Nanobody variants against a Peptidase M15A C-terminal domain-containing protein

An arginine on a loop just past the end of a helix is the landmark of this site on the target, a Peptidase M15A C-terminal domain-containing protein. Beside it lie a glutamate and a phenylalanine, and a second helical stretch adds leucines and more basic residues. The complexes described here are computer models, and every binding outcome is predicted from them rather than measured.

Target sequence: MSQDPRAIQLTTNFKLSEFLHGDDAIPAPWILDNIYRLANRLQVIRDLLGKPIIINSGYRSKAHNLAVGGASHSQHLNGMAADIVVSGMPAKAVQEFLRHWSGGMGCYQHYTHLDIRPTPVRWS

Starting nanobody (VHH): QLQLVESGGGLVQAGGSLRLSCTASGSTDDMGWFRQGPGKEREFVAYISLRSGNAYYADSVKGRFTISRDNAKNTLYLQMNSLKSEDTAVYYCAANRDGSIENLVWGKGTRVTVSS

Modelled complex:
């Protein structure tokens, strides 16, 4: 296993590299702070459920966000969002369990978008 | 204030069945079962939403375990069939009073041992 400078441990179970696309440069410090805040919120969920959380998409550069068809004001651009799967749990179970999440939650068939925007928003 | 009392744990051979019960002393919102195996962290097993009545399961128990609730008795059940040695754990009942997962009320647990 290679030593990636993005292998910095943010929390007990989350490394910085899990929130970054492999081709993206290390983002600005304010984005890194957002990623750290998000990781801490995900760590609480991880500890409660006792199951690994897999991050399918975290921070997106502008170029990456365009390439995947992301919204122009996506919270992924600010390091504030992650598309997650909880190992061993259906997405609907995760979404019901987290229905009082304080930020944005996108409820998709096979994954869940979570972000740390200041007010709750829901979509499917 | 709110108390949860589990019962029904015990020793059972692999392939066998057990039914766990959890009686709540007062009103609850959603209820669920968690478990902690030897040397492992506590993990989600099953969850039932009081609002929708829908049941949700960890993949490891789906098809073998059934969660249900008797509202008249204020009692949560977990029917465990086709038990495996990896199901050996202390099983905890948890209840949500105000919809917040951060403020779950926990029972003391009931031990289930599955012998091979």
């Amino acid at each position: 296993m290679s030593q990636d400078p993005r292998a910095i441990q943010l929390t007990t179970n989350f490394k910085l590299s899990e929130f970054l696309h492999g081709d993206d440069a290390i983002p600005a410090p304010w984005i890194l702070d957002n990623i750290y805040r998000l990781a801490n919120r995900l760590q609480v969920i991880r500890d409660l459920l006792g199951k690994p959380i897999i991050i399918n998409s975290g921070y997106r550069s502008k170029a990456h966000n365009l390439a995947v068809g992301g919204a122009s004001h996506s919270q992924h651009l600010n390091g504030m969002a992650a598309d997650i799967v909880v190992s061993g749990m259906p997405a609907k179970a995760v979404q019901e369990f987290l229905r009082h999440w304080s930020g944005g939650m996108g409820c998709y068939q096979h994954y869940t978008h979570l972000d740390i925007r200041p007010t709750p928003v829901r979509w499917s | 204030q709110l108390q949860l009392v589990e019962s029904g744990g015990g020793l059972v051979q692999a392939g066998g069945s057990l039914r766990l019960s959890c009686t709540a002393s007062g009103s609850t919102d959603d209820m669920g079962w968690f478990r902690q195996g030897p040397g492992k962290e506590r993990e989600f097993v099953a969850y039932i939403s009081l609002r929708s009545g829908n049941a949700y399961y960890a993949d490891s128990v789906k098809g073998r375990f059934t969660i249900s609730r008797d509202n008249a008795k204020n009692t949560l059940y977990l029917q465990m069939n086709s038990l495996k040695s990896e199901d050996t754990a202390v099983y905890y009942c948890a209840a949500n009073r105000d919809g917040s997962i951060e403020n779950l009320v926990w029972g003391k647990g009931t031990r289930v041992t599955v012998s091979s």

Numbering runs sequentially along each chain and follows no antibody scheme. Every replacement is in the binder, and each mutant is made from and compared with the template, the best design up to that point.

The first mutant, Y56W, replaces a tyrosine that rests against K92, A93 and E96 on a target helix. It is predicted to bind far less tightly than the template. No reliable complex emerges, perhaps because the larger indole cannot fit against the helix.

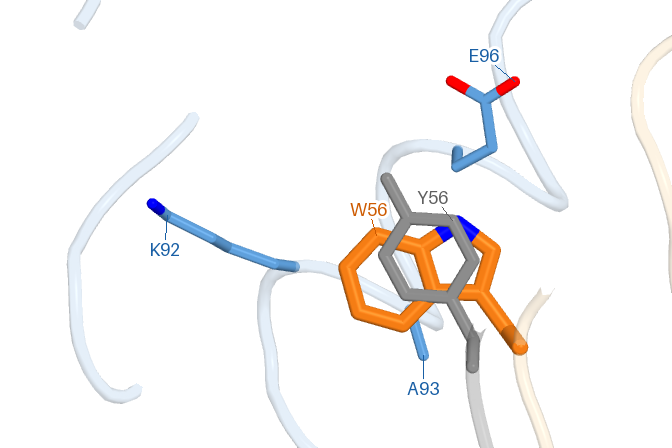
Y56W beside target K92, A93 and E96, with the old side chain gray, the new one orange and target residues blue. Only one of the repeated predictions is pictured each time, with dashes for its possible hydrogen bonds; some don't hold up in repeat predictions, and the text doesn't count them.

Y56R puts a flexible, positive side chain in place of the same ring over target K92, A93 and E96. The prediction flags a large possible loss of affinity. The binder's placement becomes uncertain, and a positive charge near target K92 may be part of the reason.

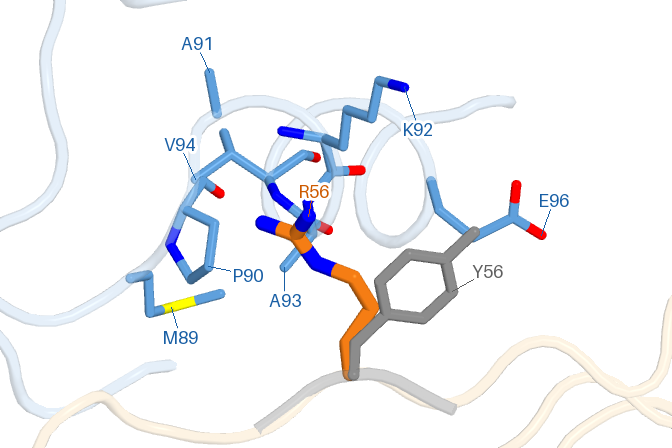
Y56R laid onto the earlier design's pose, with target M89 through V94 and E96.

D30W exchanges an aspartate, salt-bridged to target R99, for a bulky aromatic. The computed result is a steep regression from the template. The model finds no dependable binding mode; lost charge and added bulk could both contribute.

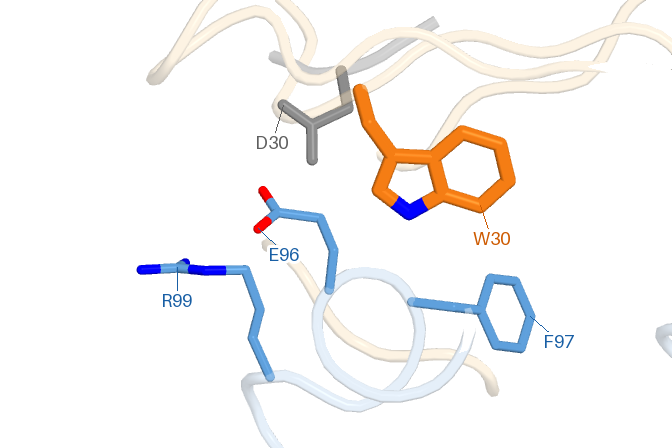
D30W with target E96, F97 and R99.

R51D reverses the charge of a binder arginine that sits close to target R99. With this replacement, the target is expected to be held more tightly. D51 forms a salt bridge with that arginine, so the likely gain is a repulsion turned into an attraction. This mutant becomes the template.

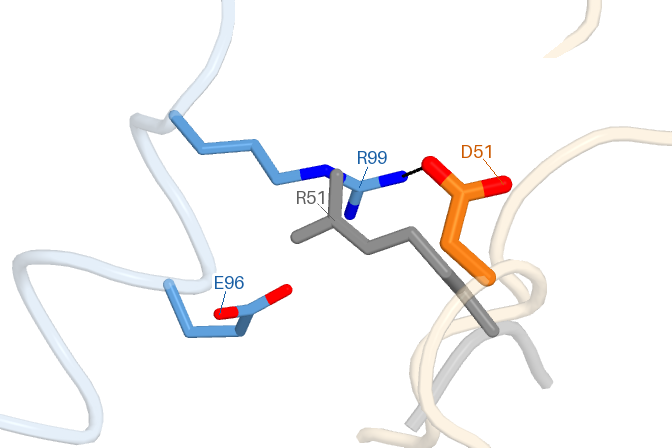
R51D with target E96 and R99.

D30E lengthens by one methylene an acidic side chain that pairs with target R99. Relative to the template, predicted binding deteriorates sharply. Yet E30 keeps the salt bridge, and binder Y47 gains a hydrogen bond to the backbone of target E96. The contacts do not explain the loss, though it suggests that charge alone is not enough at position 30.

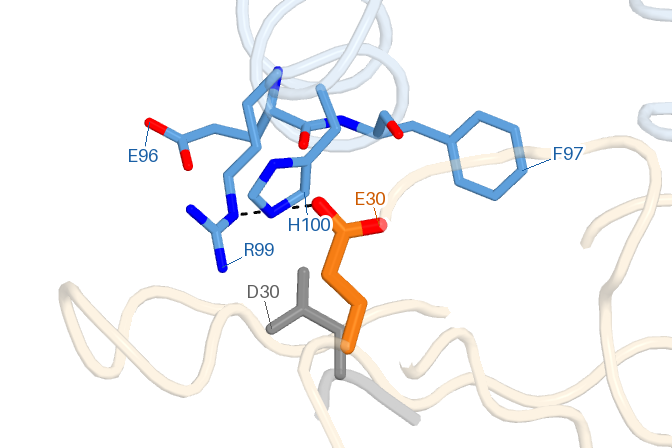
D30E with target E96, F97, R99 and H100.

D30V trades the same partner of target R99 for a small, branched hydrophobic residue. The mutant is expected to bind much less tightly than the template. It cannot be placed with confidence, and since valine is close to aspartate in size, bulk is unlikely to be the whole problem here.

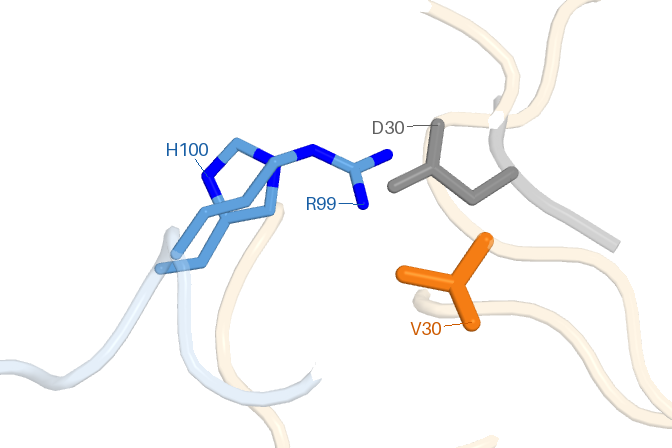
D30V with target R99 and H100.

Y56R is now made on the template carrying D51, again removing the ring that covers target K92, A93 and E96. Modelling points to a severe drop in affinity. As before, the complex is poorly defined, so the charge reversal at binder position 51 does not appear to make arginine acceptable at 56.

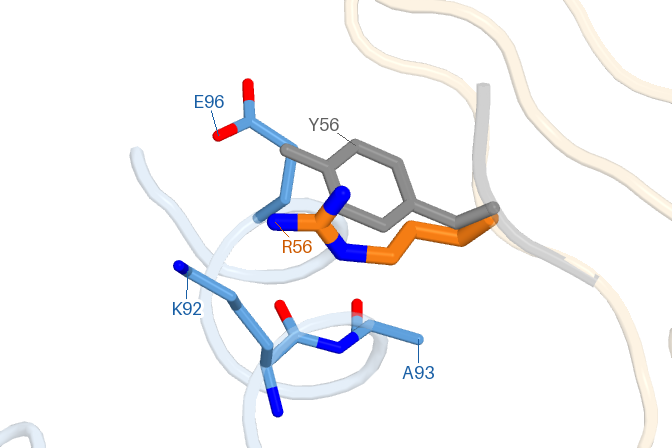
Y56R overlaid on the earlier design's pose, with target K92, A93 and E96.

D30I substitutes isoleucine for the aspartate bridging to target R99. In the prediction, this is a major step back from the template. No trustworthy arrangement is found. Together with tryptophan, glutamate and valine, this suggests that the position needs both the short reach and the polarity of aspartate.

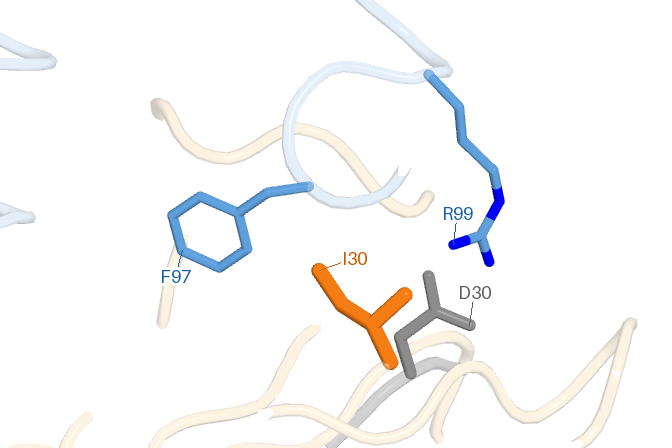
D30I with target F97 and R99.

D51Y places a tyrosine where aspartate makes a salt bridge with target R99. Should it be adopted, the modelled hold on the target would weaken. Y51 lies against that arginine, while binder Y47 gains a hydrogen bond to the backbone of target F97 and binder S52 gains one to target E96. These additions apparently fail to repay the lost charge pair, and D51 stays.

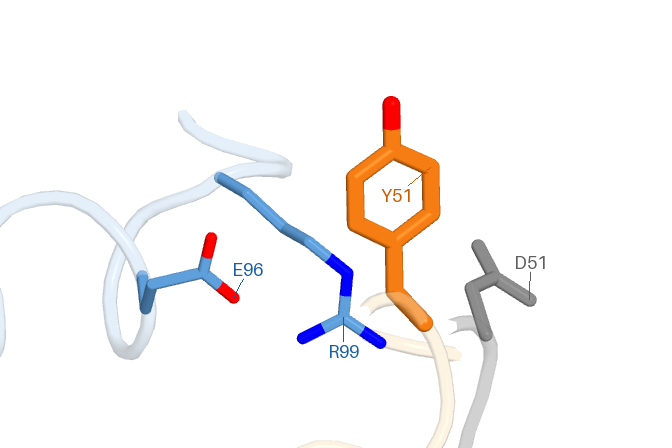
D51Y with target E96 and R99.

D29Y makes the same exchange at another aspartate paired with target R99. Relative to the template, predicted binding improves. Y29 only grazes target R99 and H100, which hardly accounts for the gain. Possibly this charge is dispensable because binder D30 and D51 already engage the arginine. The template now carries D29Y+R51D.

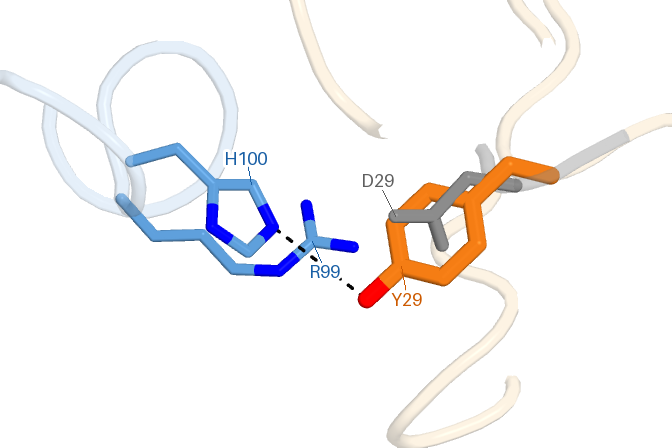
D29Y with target R99 and H100.

Y56L swaps the ring on target K92, A93 and E96 for an aliphatic side chain. By the prediction, this mutant should bind far more loosely than the template. Of those residues, L56 touches only E96. Binder S52 gains a hydrogen bond to target E96, but binder E41 and E43 leave target G50, and binder F44 leaves target K51. Leucine may seat poorly on the helix and shift the binder enough to loosen another part of the interface.

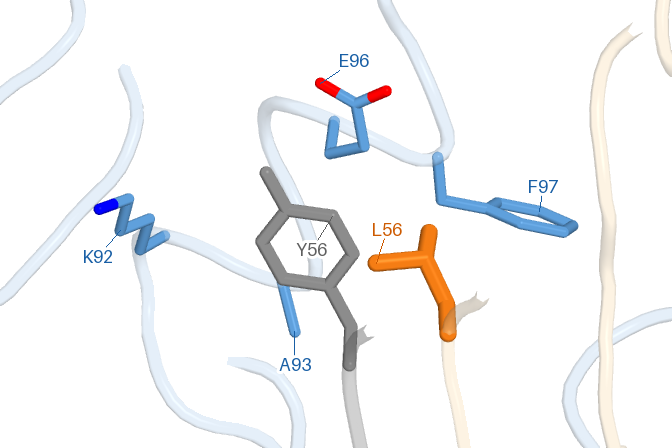
Y56L with target K92, A93, E96 and F97.

Y47V shrinks a tyrosine that lies against target E96 and F97 and hydrogen-bonds to target R99. The calculation flags a large possible affinity loss. V47 touches target A93 and F97, and binder F34 and F44 pick up target L49 and P90 respectively. However, binder D30 comes near the like charge of target E96, binder E41 and E43 lose target G50, and the salt bridge from E43 to target K51 breaks. The binder seems to move to fill the space left by the ring, at the expense of its charged contacts.

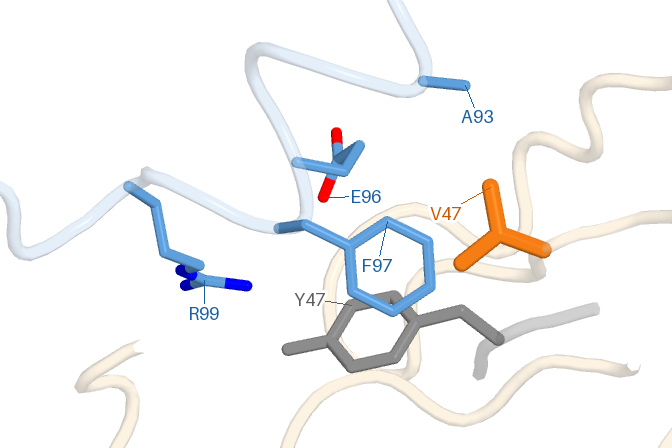
Y47V with target A93, E96, F97 and R99.

Y56D brings a short acid to the position facing target K92, A93 and E96. The mutant is computed to fall far behind the template. Its binding mode is unresolved, plausibly because a carboxylate is repelled by target E96 and gives the methyl group of A93 no nonpolar partner.

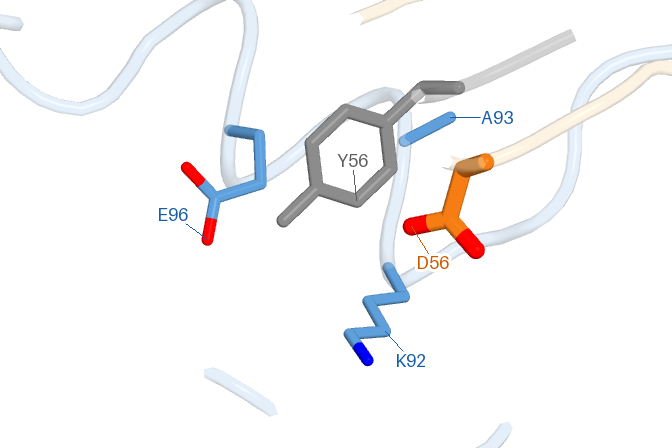
Y56D with target K92, A93 and E96.

D51F replaces the aspartate paired with target R99 by a nonpolar ring. With phenylalanine here, the target is predicted to be held much more weakly. The model settles on no convincing complex. Loss of the salt bridge is the likely cause, and this ring lacks even the hydroxyl that tyrosine offers to polar surroundings.

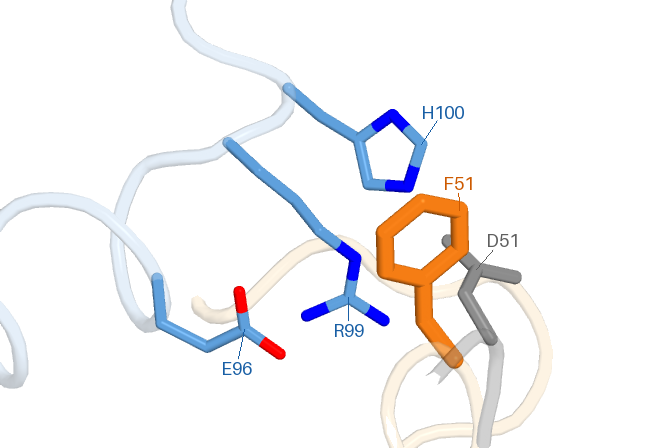
D51F with target E96, R99 and H100.

I101E introduces a charge where isoleucine nestles against target L48 and F97. Compared with the template, computed binding deteriorates greatly. No reliable placement remains, consistent with the cost of stripping water from a carboxylate to press it against hydrophobic side chains.

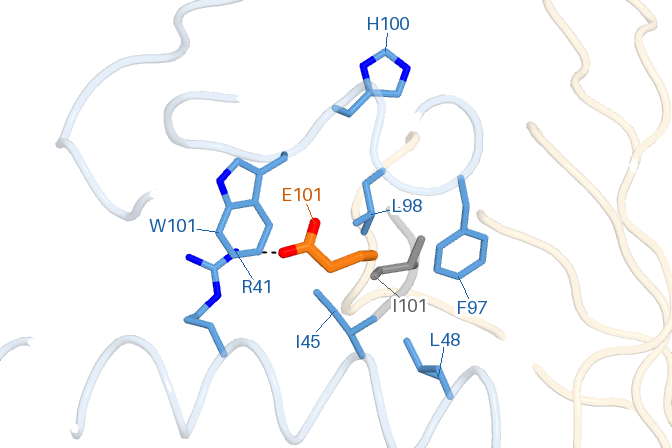
I101E with nearby target residues including R41, I45, L48 and F97.

Y56V puts a small, beta-branched residue in place of the tyrosine on target K92, A93 and E96. This mutant is predicted to bind more tightly than the template. V56 keeps target A93 and E96, and binder S52 gains a hydrogen bond to the latter. Meanwhile binder D30 loses its salt bridge to target R99, and binder L104 and W106 part from target L48. Leucine also brings the S52 bond, so the better explanation may be that compact valine fits closely over target A93. The template becomes D29Y+R51D+Y56V.

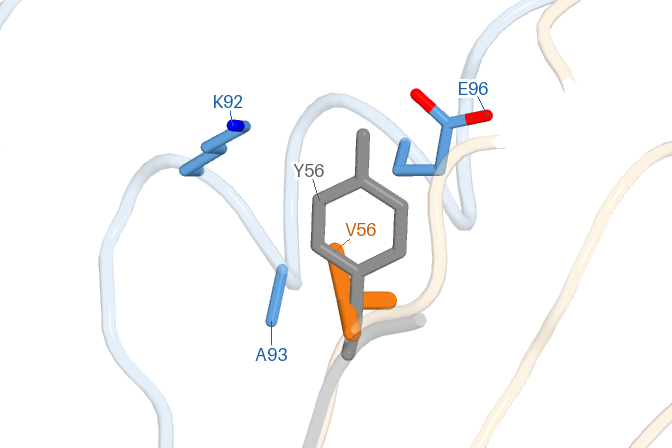
Y56V with target K92, A93 and E96.

D51W sets the largest aromatic where aspartate bridges to target R99. The prediction warns of a heavy loss of affinity. W51 scarcely reaches the arginine. Binder D30 regains its bridge to it and binder L104 returns to target L48, but binder E41 and E43 lose target G50 and binder D59 loses target M89. The bridge from D30 apparently cannot make up for the missing acid and disturbed fit.

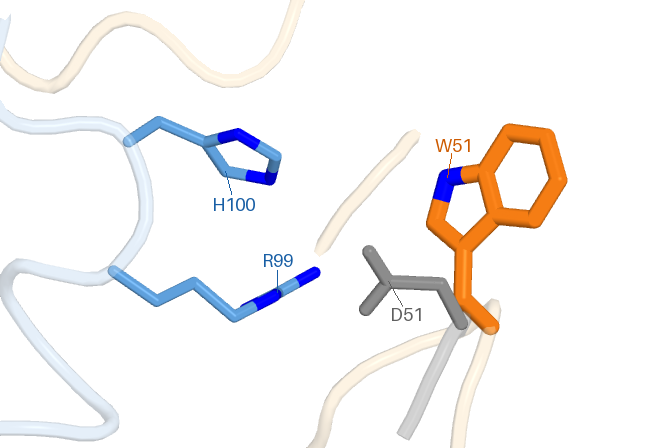
D51W with target R99 and H100.

Y29D restores the starting aspartate in place of a tyrosine that now rests on target H100. The computed result is essentially no change from the template. D29 forms a salt bridge with target R99 and a hydrogen bond to H100, while binder D30 also pairs with the arginine and binder S49 touches it. The cost of desolvating these charges may cancel their benefit, and tyrosine's earlier advantage seems to depend on the surrounding sequence. The template keeps Y29.

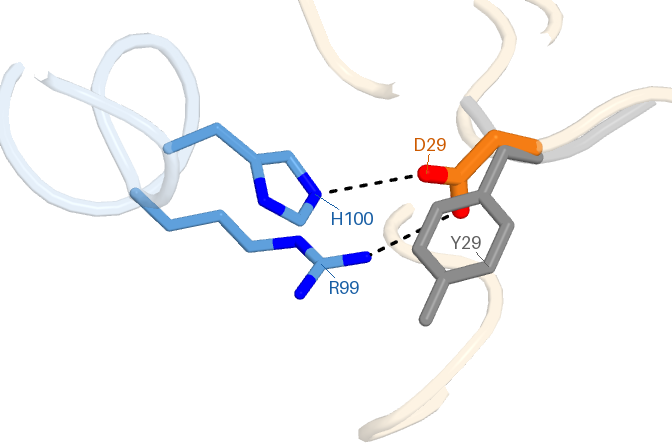
Y29D with target R99 and H100.

S52Y enlarges a serine that hydrogen-bonds to target E96 and touches target R99. If it were adopted, a weaker hold on the target would be expected. Y52 makes no lasting contact with the target, although binder D30 recovers its bridge to R99. The ring is probably too long to reproduce serine's close hydrogen bond, and S52 stays.

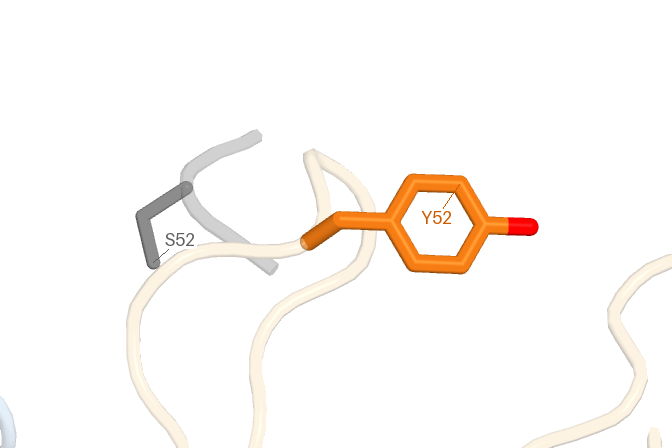
S52Y with the old binder laid onto the new pose and no target residue near enough to draw.

The best design overall is D29Y+R51D+Y56V, which has a confidently modelled interface and is predicted to bind far better than the start.

Its sequence: QLQLVESGGGLVQAGGSLRLSCTASGSTYDMGWFRQGPGKEREFVAYISLDSGNAVYADSVKGRFTISRDNAKNTLYLQMNSLKSEDTAVYYCAANRDGSIENLVWGKGTRVTVSS

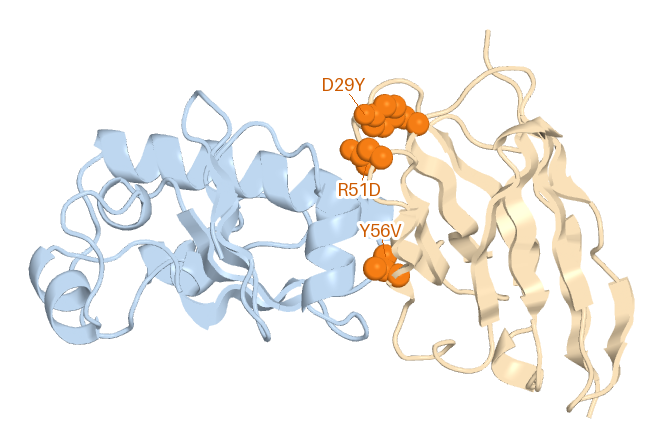
The whole final complex, with the target pale blue, the binder pale orange and the side chains of D29Y+R51D+Y56V as orange spheres.

Around target R99, the predictions favor aspartate at binder position 51 over arginine or any aromatic tried, and a small hydrogen-bonding serine at 52, which joins binder S49 in engaging target E96. They also favor aspartate at 30, although its salt bridge is absent from the best design and all its replacements precede Y56V. Position 29 accepts either tyrosine or aspartate in the best design.

Along the helices, the predictions favor valine at binder position 56 against target A93 and E96, the ring of Y47 on target F97, and hydrophobic I101 against target L48 and F97. Tyrosine is workable at 56, but tryptophan, leucine, arginine and aspartate are best avoided there, as are valine at 47 and an acid at 101.

The rest of the modelled interface is untested by replacement. Binder F34 and F44 lie on target F97, and binder F44 and D59 make backbone hydrogen bonds with target L49 and G88 respectively. Binder E41, E43 and E102 pair with target R46, K51 and R41, in that order. Overall, the predictions favor closely fitting nonpolar side chains over the helices, bordered by acids placed to meet the target's basic residues.